# Tuning a minibinder against a Sel1 repeat protein

The starting design is a helical minibinder of 66 residues, modelled with its second and third helices against a Sel1 repeat family protein from Verrucomicrobiota. All structures and effects described here come from a structural model, so they are plausible predictions that no experiment has checked.

Target sequence: MREKLKPVFDFANLAGLGPESRNSAMSVDAVTAAVESEPALIQSAALLWHDHLDESHNFSQDISSADGSFLHGIMHRREPDYSNAKYWFNRVGSHPSYPEILERVTPLVSGTSLENLAGTEWDAAAMVDAVSLAKVGSDEYALLQQAQRIEFEVLLERFGA

Starting binder sequence: NLFSDREVYRRLEEYRDSDDPDLRSAQQRFAAALEAAPSGSPEALRVYARARRRFERRVLYVRAPQ

Predicted starting complex, target first:
């Protein structure tokens, strides 16, 4: 990851699965100042990682590519609007990042109640269902936060972050 | 609020069956939040405010001249 973006994408500070803002999240203004020169996909991802769902959605709703639909889907998964999240993930189709996401998530969920995420392909709809059932403070919730971080890490690598 | 109450409720009926997926979802969620708001609970009022904002923003987005 480029040095200027490392402070923005501190992946040790895991984002939640829902709409709540972390006290540790950067403000909208701070995120915007840090990423204003970046492509729209990176700006959208930065805002979403820092819990600014509406501001992230402002970017992703105008990006019709599979990459834009991926971020759009994550935003609705967090809102939560699970049926609409599945709509946007359906528009993603078979994403180039899915093999790496699956590879990295598989060791986290194997032997757990989330083992169905360790199939032959990454199943974004199954991820939505898992998030919809996970209770805050549960082992499932913590594992899904790590899976969401992996989605962001793999996407940002693809975006040239 | 981006619309008056009268205007936003009129648009709520107008967009009941929109072909835009985000507007359709926002409309349905705002309608549900509006039905729950009379409870007056802090949670119901927060849900109402968020659902209204999402709906209003999407209405402006789909109506913007481009």
């Amino acid at each position: 990851m480029r040095e200027k973006l490392k402070p923005v994408f501190d992946f040790a500070n895991l984002a939640g699965l829902g709409p709540e803002s972390r006290n540790s999240a950067m403000s909208v203004d701070a995120v915007t100042a840090a990423v204003e020169s970046e492509p729209a996909l990176i700006q959208s991802a930065a805002l979403l990682w820092h819990d600014h769902l509406d501001e992230s959605h402002n970017f992703s709703q105008d990006i019709s590519s599979a990459d834009g639909s991926f971020l759009h889907g994550i935003m609705h998964r967090r809102e939560p609007d699970y049926s609409n999240a599945k709509y946007w993930f359906n528009r993603v189709g078979s994403h180039p990042s899915y093999p790496e996401i699956l590879e990295r998530v598989t060791p986290l969920v194997s032997g757990t109640s989330l083992e169905n995420l360790a199939g032959t392909e990454w199943d974004a709809a199954a991820m939505v269902d898992a998030v919809s059932l996970a209770k805050v403070g549960s082992d499932e919730y913590a594992l899904l936060q790590q899976a969401q971080r992996i989605e962001f890490e793999v996407l940002l690598e693809r975006f040239g972050a | 609020n981006l619309f008056s109450d009268r205007e936003v409720y009129r648009r709520l009926e107008e967009y009941r069956d929109s072909d835009d997926p985000d507007l359709r979802s926002a409309q349905q969620r705002f309608a549900a939040a509006l039905e729950a708001a009379p409870s007056g609970s802090p949670e119901a009022l927060r849900v109402y405010a968020r659902a209204r904002r999402r709906f209003e923003r999407r209405v402006l987005y789909v109506r913007a001249p481009q």

On helix 2 of the binder, Pro21 rests against the target's Tyr87 and Trp88. Its neighbour Asp22 also lies against Trp88 and forms hydrogen bonds with target His57, His72, His76, Asn84 and Trp88. Further along, binder Ser25 and Arg29 meet the target loop that holds Pro80 and Asp81.

On helix 3, binder Arg53, Arg54 and Arg57 all form salt bridges with the target's Asp54, and Arg54 also pairs with target Glu79. Toward the end of this helix, binder Arg58 reaches target Gln61, while binder Tyr61 lies across target Gln61 and Asp62.

Each trial mutates the current lead, the best design up to that point, and is compared with it.

## Helix 3 beside target Gln61 and Asp62

Trial 1 is R58Q. With this mutation in place, predicted binding is far stronger than for the starting design. Binder Arg58 forms a hydrogen bond with target Gln61, and the new glutamine does the same, so the contacts alone do not explain the gain. One possibility is that a shorter, neutral side chain supplies the bond with less charge repulsion on an arginine-rich helix. R58Q is carried forward, and this variant becomes the current lead.

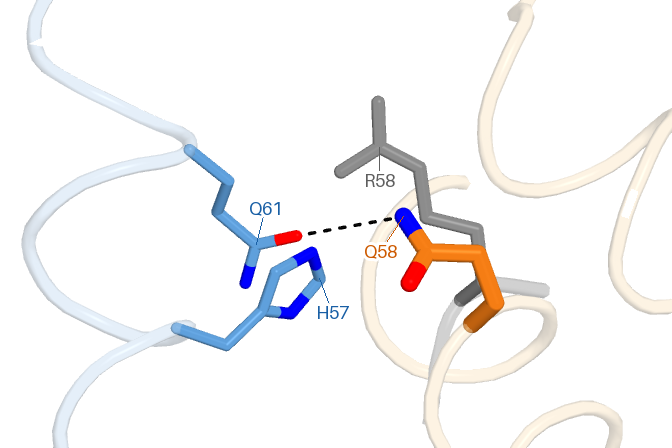
R58Q with target His57 and Gln61, showing the old side chain in gray, the new one in orange and the target's residues in blue. Dashes in these pictures mark polar contacts in a single prediction; the discussion ignores those that don't recur across predictions.

In trial 2, the Y61L variant shows a large loss of predicted affinity. Binder Tyr61 packs against target Gln61 and Asp62 and forms a hydrogen bond with Asp62. With leucine there, the model cannot place the binder reliably. Leucine is hydrophobic but has neither the flat ring nor the hydroxyl of tyrosine, which suggests that one or both matter here. Tyr61 stays.

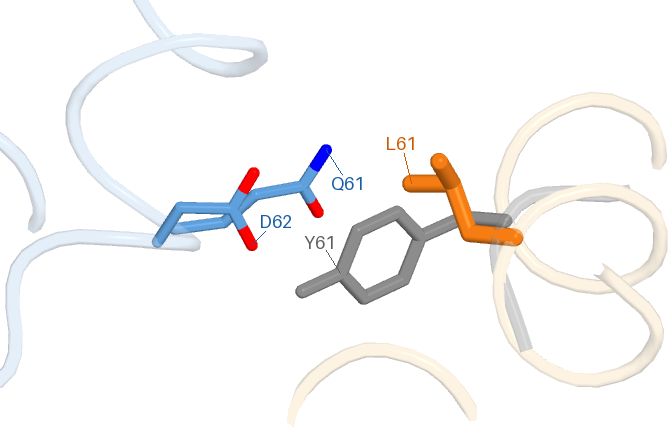
Y61L, with the variant overlaid on the earlier design's pose, beside target Gln61 and Asp62.

## Helix 2 and positions outside the contact surface

Trial 3 introduces S25F, and the complex is predicted to hold about as tightly as that of the current lead. Binder Ser25 forms a hydrogen bond with target Asp81 and touches Asn84. Phenylalanine gives up that bond and spreads over target Ser83, Asn84 and Tyr87, while binder Arg57 loses its hydrogen bond to target Asn58. The broader packing may roughly repay the lost polar contacts. The mutation is not kept.

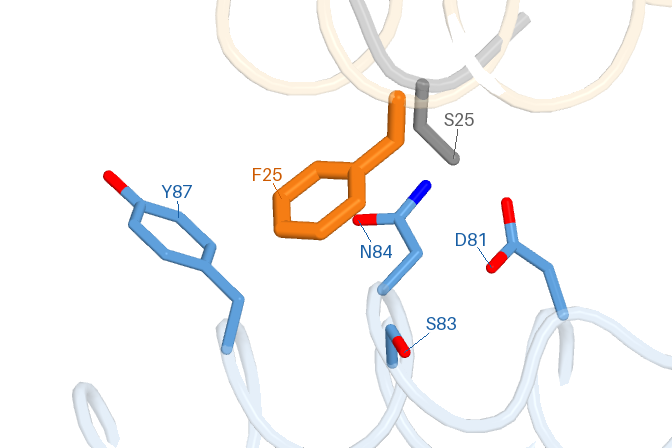
S25F among target Asp81, Ser83, Asn84 and Tyr87.

Trial 4, R11A/P65Q, is expected to improve binding. Binder position 11 is on helix 1 and position 65 is at the end of helix 3, and neither makes a lasting contact with the target before or after mutation. Alanine favors helices and glutamine fits them better than proline does, so the benefit may come through the binder's own fold. Because the mutations arrive together, neither can be credited alone. Both join the current lead.

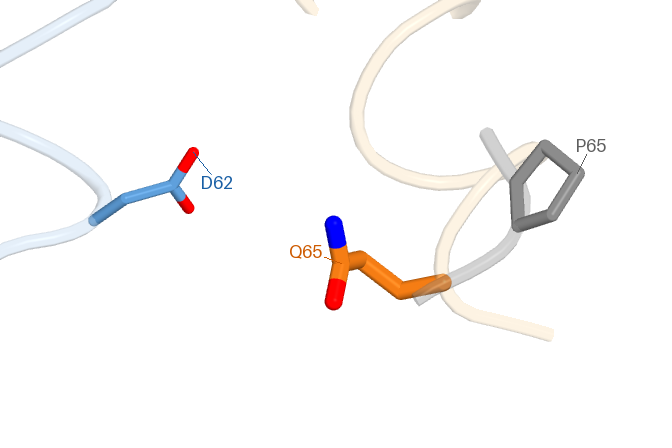
P65Q near target Asp62, with the old binder overlaid on the new pose.

Trial 5 is D22N, which by the model's reckoning gives a far weaker binder than the current lead. Binder Asp22 is hydrogen-bonded to target His57, His72, His76, Asn84 and Trp88, whereas Asn22 makes none of these bonds and lies against target Ser21 instead. Other contacts go too: binder Pro21 leaves target Trp88, binder Arg53 loses its salt bridge to target Asp54, and binder Tyr61 stops packing against target Asp62.

Asparagine is almost the same size as aspartate, but it has no charge and replaces an accepting oxygen with a donating amide group. A site lined with potential donors probably needs the full carboxylate. Asp22 is retained.

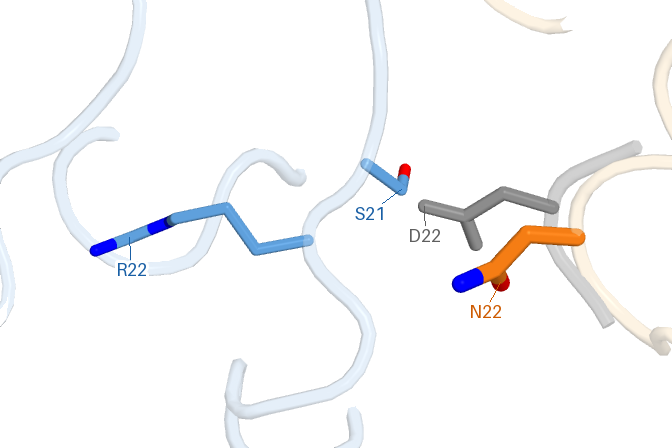
D22N with target Ser21 and Arg22, the old binder overlaid on the new pose.

## Helix 3, from target Glu20 to Asp62

In trial 6, R50Y makes no real difference to predicted binding. In the current lead, binder Arg50 touches target Pro19 and forms a salt bridge with Glu20. Tyrosine turns to target Glu79, packing against it and forming a hydrogen bond. Meanwhile, binder Arg29 loses its bond to the backbone of target Pro80, and binder Arg54 and Arg57 lose their packing against target Glu79 and Asp54, respectively. The exchange appears to be about even, and Arg50 stays.

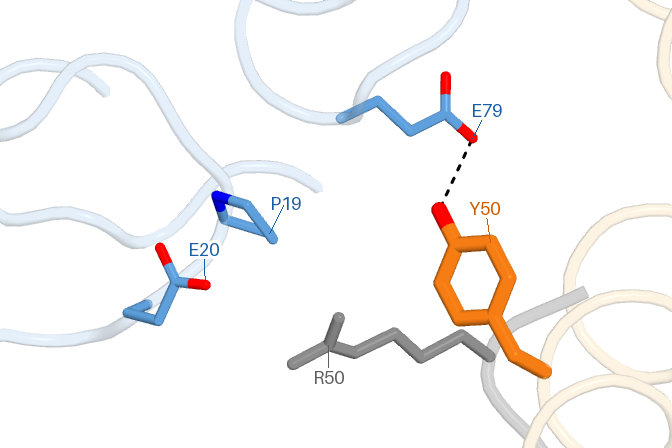
R50Y with target Pro19, Glu20 and Glu79.

Trial 7 is R57L, and with it in place, modelled binding is stronger than for the current lead. Binder Arg57 both packs against target Asp54 and forms a salt bridge with it, while leucine keeps only the packing. Binder Arg53 also loses its bridge to that aspartate, but binder Arg54 gains contact with target Met75.

Several arginines around one carboxylate may be redundant, and a helix-friendly leucine could ease their repulsion while letting Arg54 settle against the target. Salt bridges do not simply add up. R57L is carried forward.

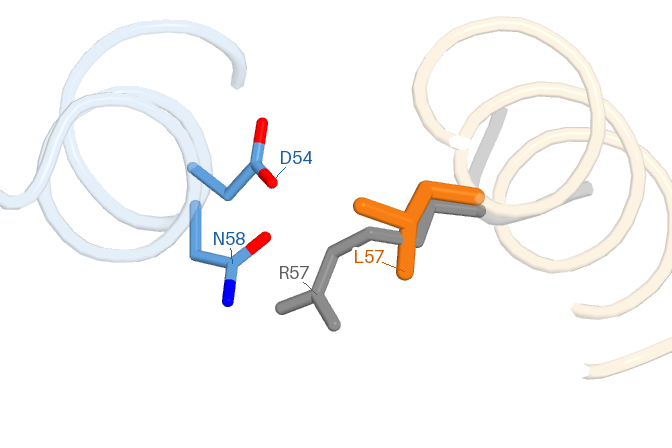
R57L beside target Asp54 and Asn58.

In trial 8, the Y61S variant suffers a large drop in predicted affinity. Serine forms a hydrogen bond with target Gln61, but the tyrosine's packing against Gln61 and Asp62 is gone, as is its bond to Asp62. A hydroxyl alone seems insufficient when it sits so close to the backbone, with no ring to cover the surface. The current lead is unchanged.

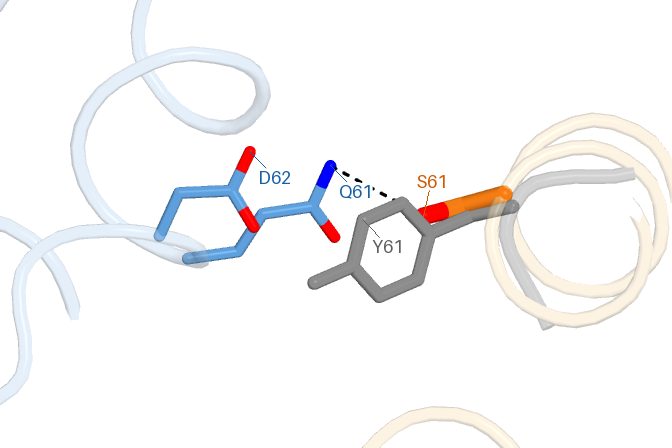
Y61S beside target Gln61 and Asp62.

## The target's aromatic patch and acidic side chains

Trial 9 introduces P21S, and the complex is computed to hold far less tightly than that of the current lead. Binder Pro21, on helix 2, nestles against target Tyr87 and Trp88. The serine variant has no dependable placement, so its contacts cannot be read. Proline rings often stack well on aromatic side chains, and a small polar serine is probably a poor substitute. Pro21 stays.

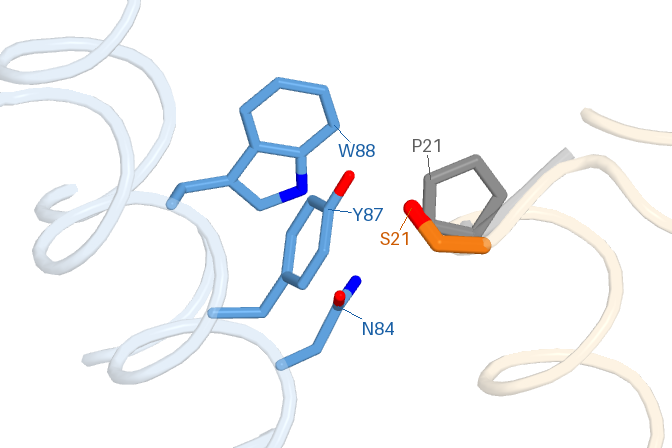
P21S, with the variant overlaid on the earlier design's pose, near target Asn84, Tyr87 and Trp88.

Trial 10, R54K, is expected to weaken binding. On helix 3, binder Arg54 forms a salt bridge with target Asp54 and a hydrogen bond with His57, and it packs against His57, Met75 and Glu79. Lysine keeps both polar links and adds a bridge to Glu79, but no longer packs against His57 or Met75. Nearby, binder Arg50 leaves target Pro19, binder Gln58 switches its bond from target Gln61 to His57, and binder Tyr61 gains a bond to the backbone of target Gln61.

Since the charge is preserved, the loss points toward the broad, flat guanidinium group of arginine as a useful packing surface. Arg54 is kept.

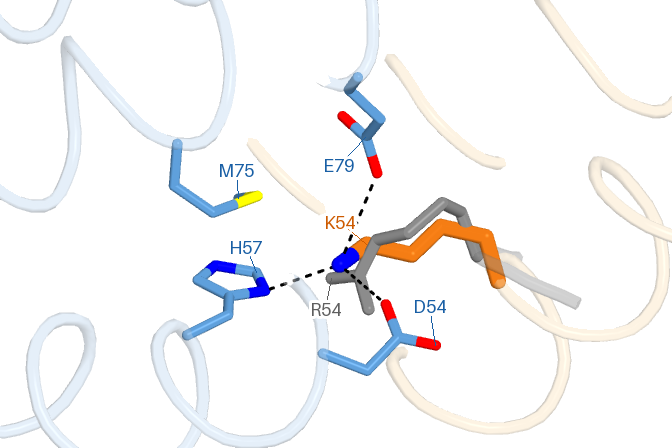
R54K among target Asp54, His57, Met75 and Glu79.

Trial 11 is Y61R, which the model rates as a far weaker binder than the current lead. Arginine packs against target Gln61 and forms a hydrogen bond with it, but makes none of the tyrosine's contacts with Asp62, despite their opposite charges. Binder Arg54 gains a salt bridge to target Glu79, which evidently does not compensate. A complementary charge probably helps little unless the side chain is positioned to use it. The mutation is dropped.

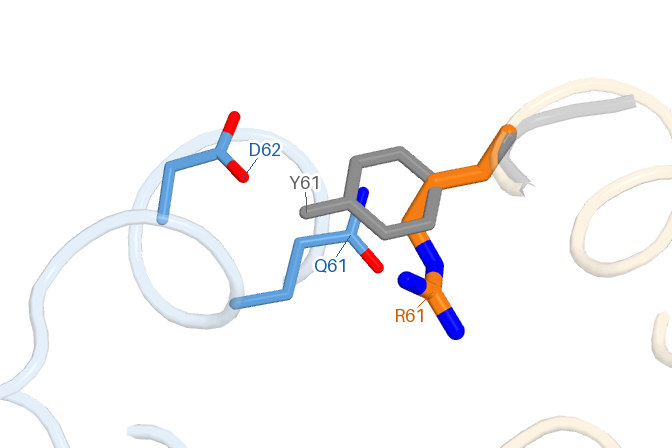
Y61R beside target Gln61 and Asp62.

## Helix 1

In trial 12, R6D leaves predicted binding about the same. Neither arginine nor aspartate at binder position 6 has any persistent contact with the target, which likely explains why even a charge reversal is tolerated. The current lead keeps Arg6.

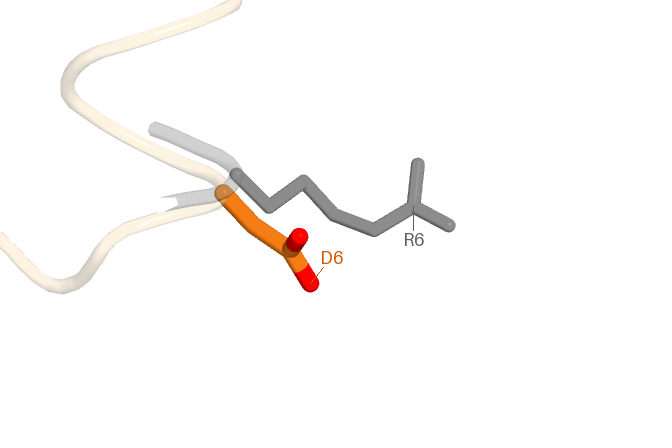
R6D on the binder, with no target residue near enough to be drawn.

## Binder positions 54 and 61 and the surrounding helices

Trial 13 is R54H/Y61N. With both mutations in place, predicted binding is far weaker than for the current lead. The pair replaces the arginine that spans target Asp54, His57, Met75 and Glu79 as well as the tyrosine that covers target Gln61 and Asp62. The model finds no trustworthy arrangement for the complex, and this trial alone cannot divide the loss between the mutations. Neither is kept.

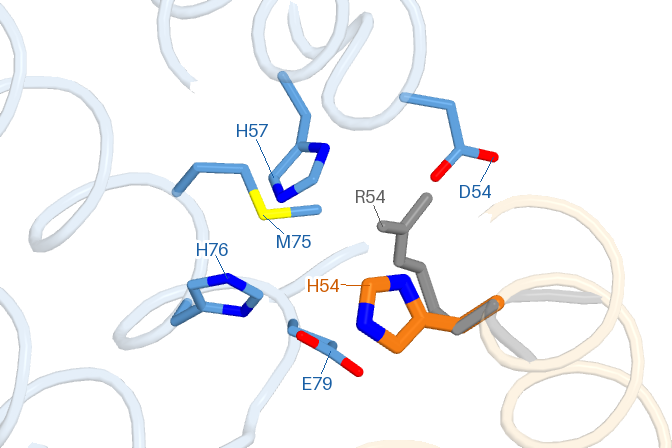
R54H, with the variant overlaid on the earlier design's pose, among target Asp54, His57, Met75, His76 and Glu79.

In trial 14, Y61N on its own brings a large loss of predicted affinity. Like serine, asparagine forms a hydrogen bond with target Gln61 but lacks the tyrosine's packing and its bond to Asp62. This mutation could therefore account for the preceding result, although that does not show R54H to be harmless. Tyr61 remains.

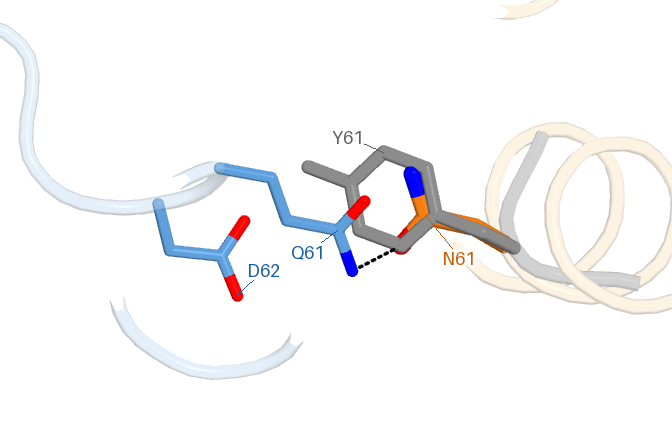
Y61N beside target Gln61 and Asp62.

Trial 15 introduces R54N, and the modelled complex binds far less tightly than that of the current lead. Asparagine manages only a hydrogen bond to target Glu79, giving up the arginine's contacts with target Asp54, His57 and Met75. As with lysine, binder Gln58 shifts from target Gln61 to His57, and binder Tyr61 bonds to the backbone of target Gln61.

Lysine retains charge and much of the reach at a moderate cost, whereas asparagine retains neither at a large one. Charge, length and shape may thus all contribute. Arg54 stays.

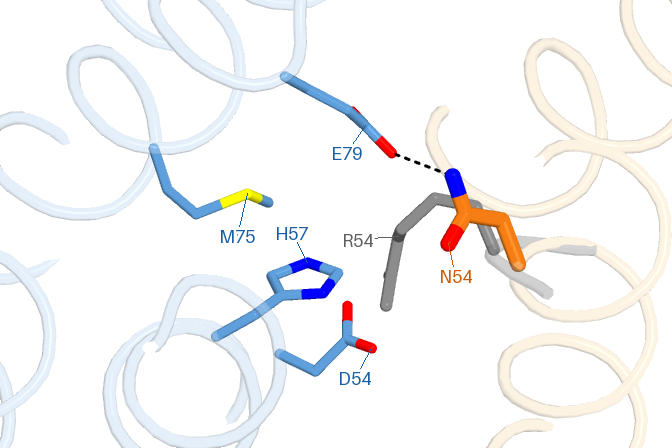
R54N among target Asp54, His57, Met75 and Glu79.

Trial 16, A26L/V47T, is expected to weaken binding greatly. Neither Ala26 on binder helix 2 nor Val47 on helix 3 touches the target consistently, and the variant cannot be placed with confidence, so contacts offer no explanation. A larger leucine might crowd its surroundings, or a polar threonine might disturb the binder's internal packing, but their effects cannot be separated. Both are discarded.

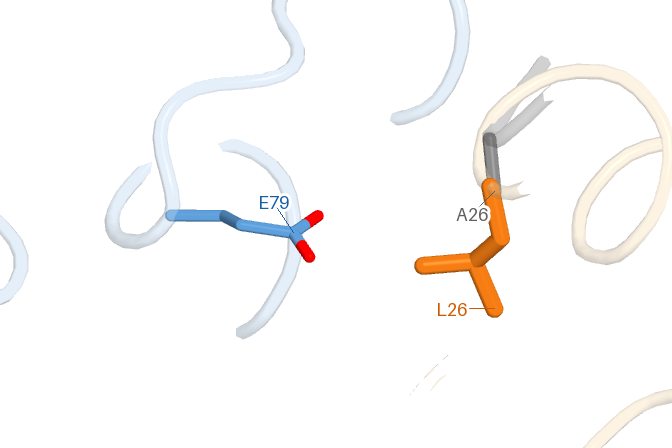
A26L near target Glu79.

## What this target wants from a binder

The best design overall is the lead established in trial 7. It carries R11A/R57L/R58Q/P65Q, has a confidently modelled interface, and is predicted to bind far more strongly than the starting design.

Final binder sequence: NLFSDREVYRALEEYRDSDDPDLRSAQQRFAAALEAAPSGSPEALRVYARARRRFELQVLYVRAQQ

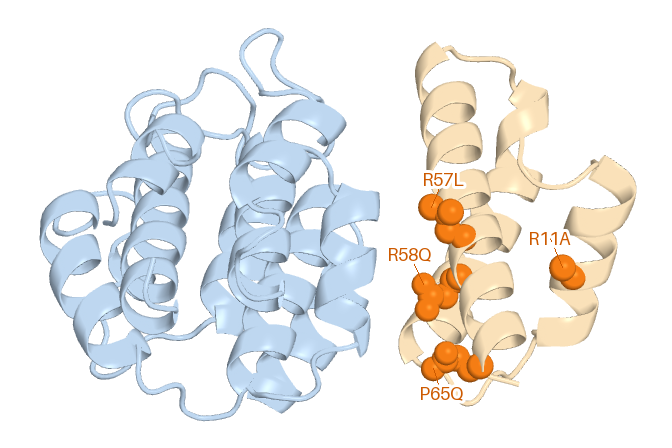
The whole final complex, with the target in pale blue, the binder in pale orange and the side chains that differ from the start as orange spheres.

The predictions favor an interface carried by binder positions 21, 22, 54 and 61. On helix 2, they favor a proline at 21 against target Tyr87 and Trp88, followed by an aspartate at 22 that offers its carboxylate to target His57, His72, His76, Asn84 and Trp88. On helix 3, they favor an arginine at 54, which pairs with target Asp54 while packing against His57, Met75 and Glu79. At 61 they favor a tyrosine, which covers target Gln61 and Asp62 and bonds to the latter, a combination that leucine, serine, arginine and asparagine do not reproduce.

Between these anchors, the model prefers neutral side chains to further arginines, with leucine at binder position 57 and glutamine at 58. It also favors Ala11 and Gln65, tested only as a pair, and tolerates the substitutions tried at 6, 25 and 50. The predictions argue against A26L/V47T and against replacing any anchor, even with so close a relative as asparagine for Asp22 or lysine for Arg54.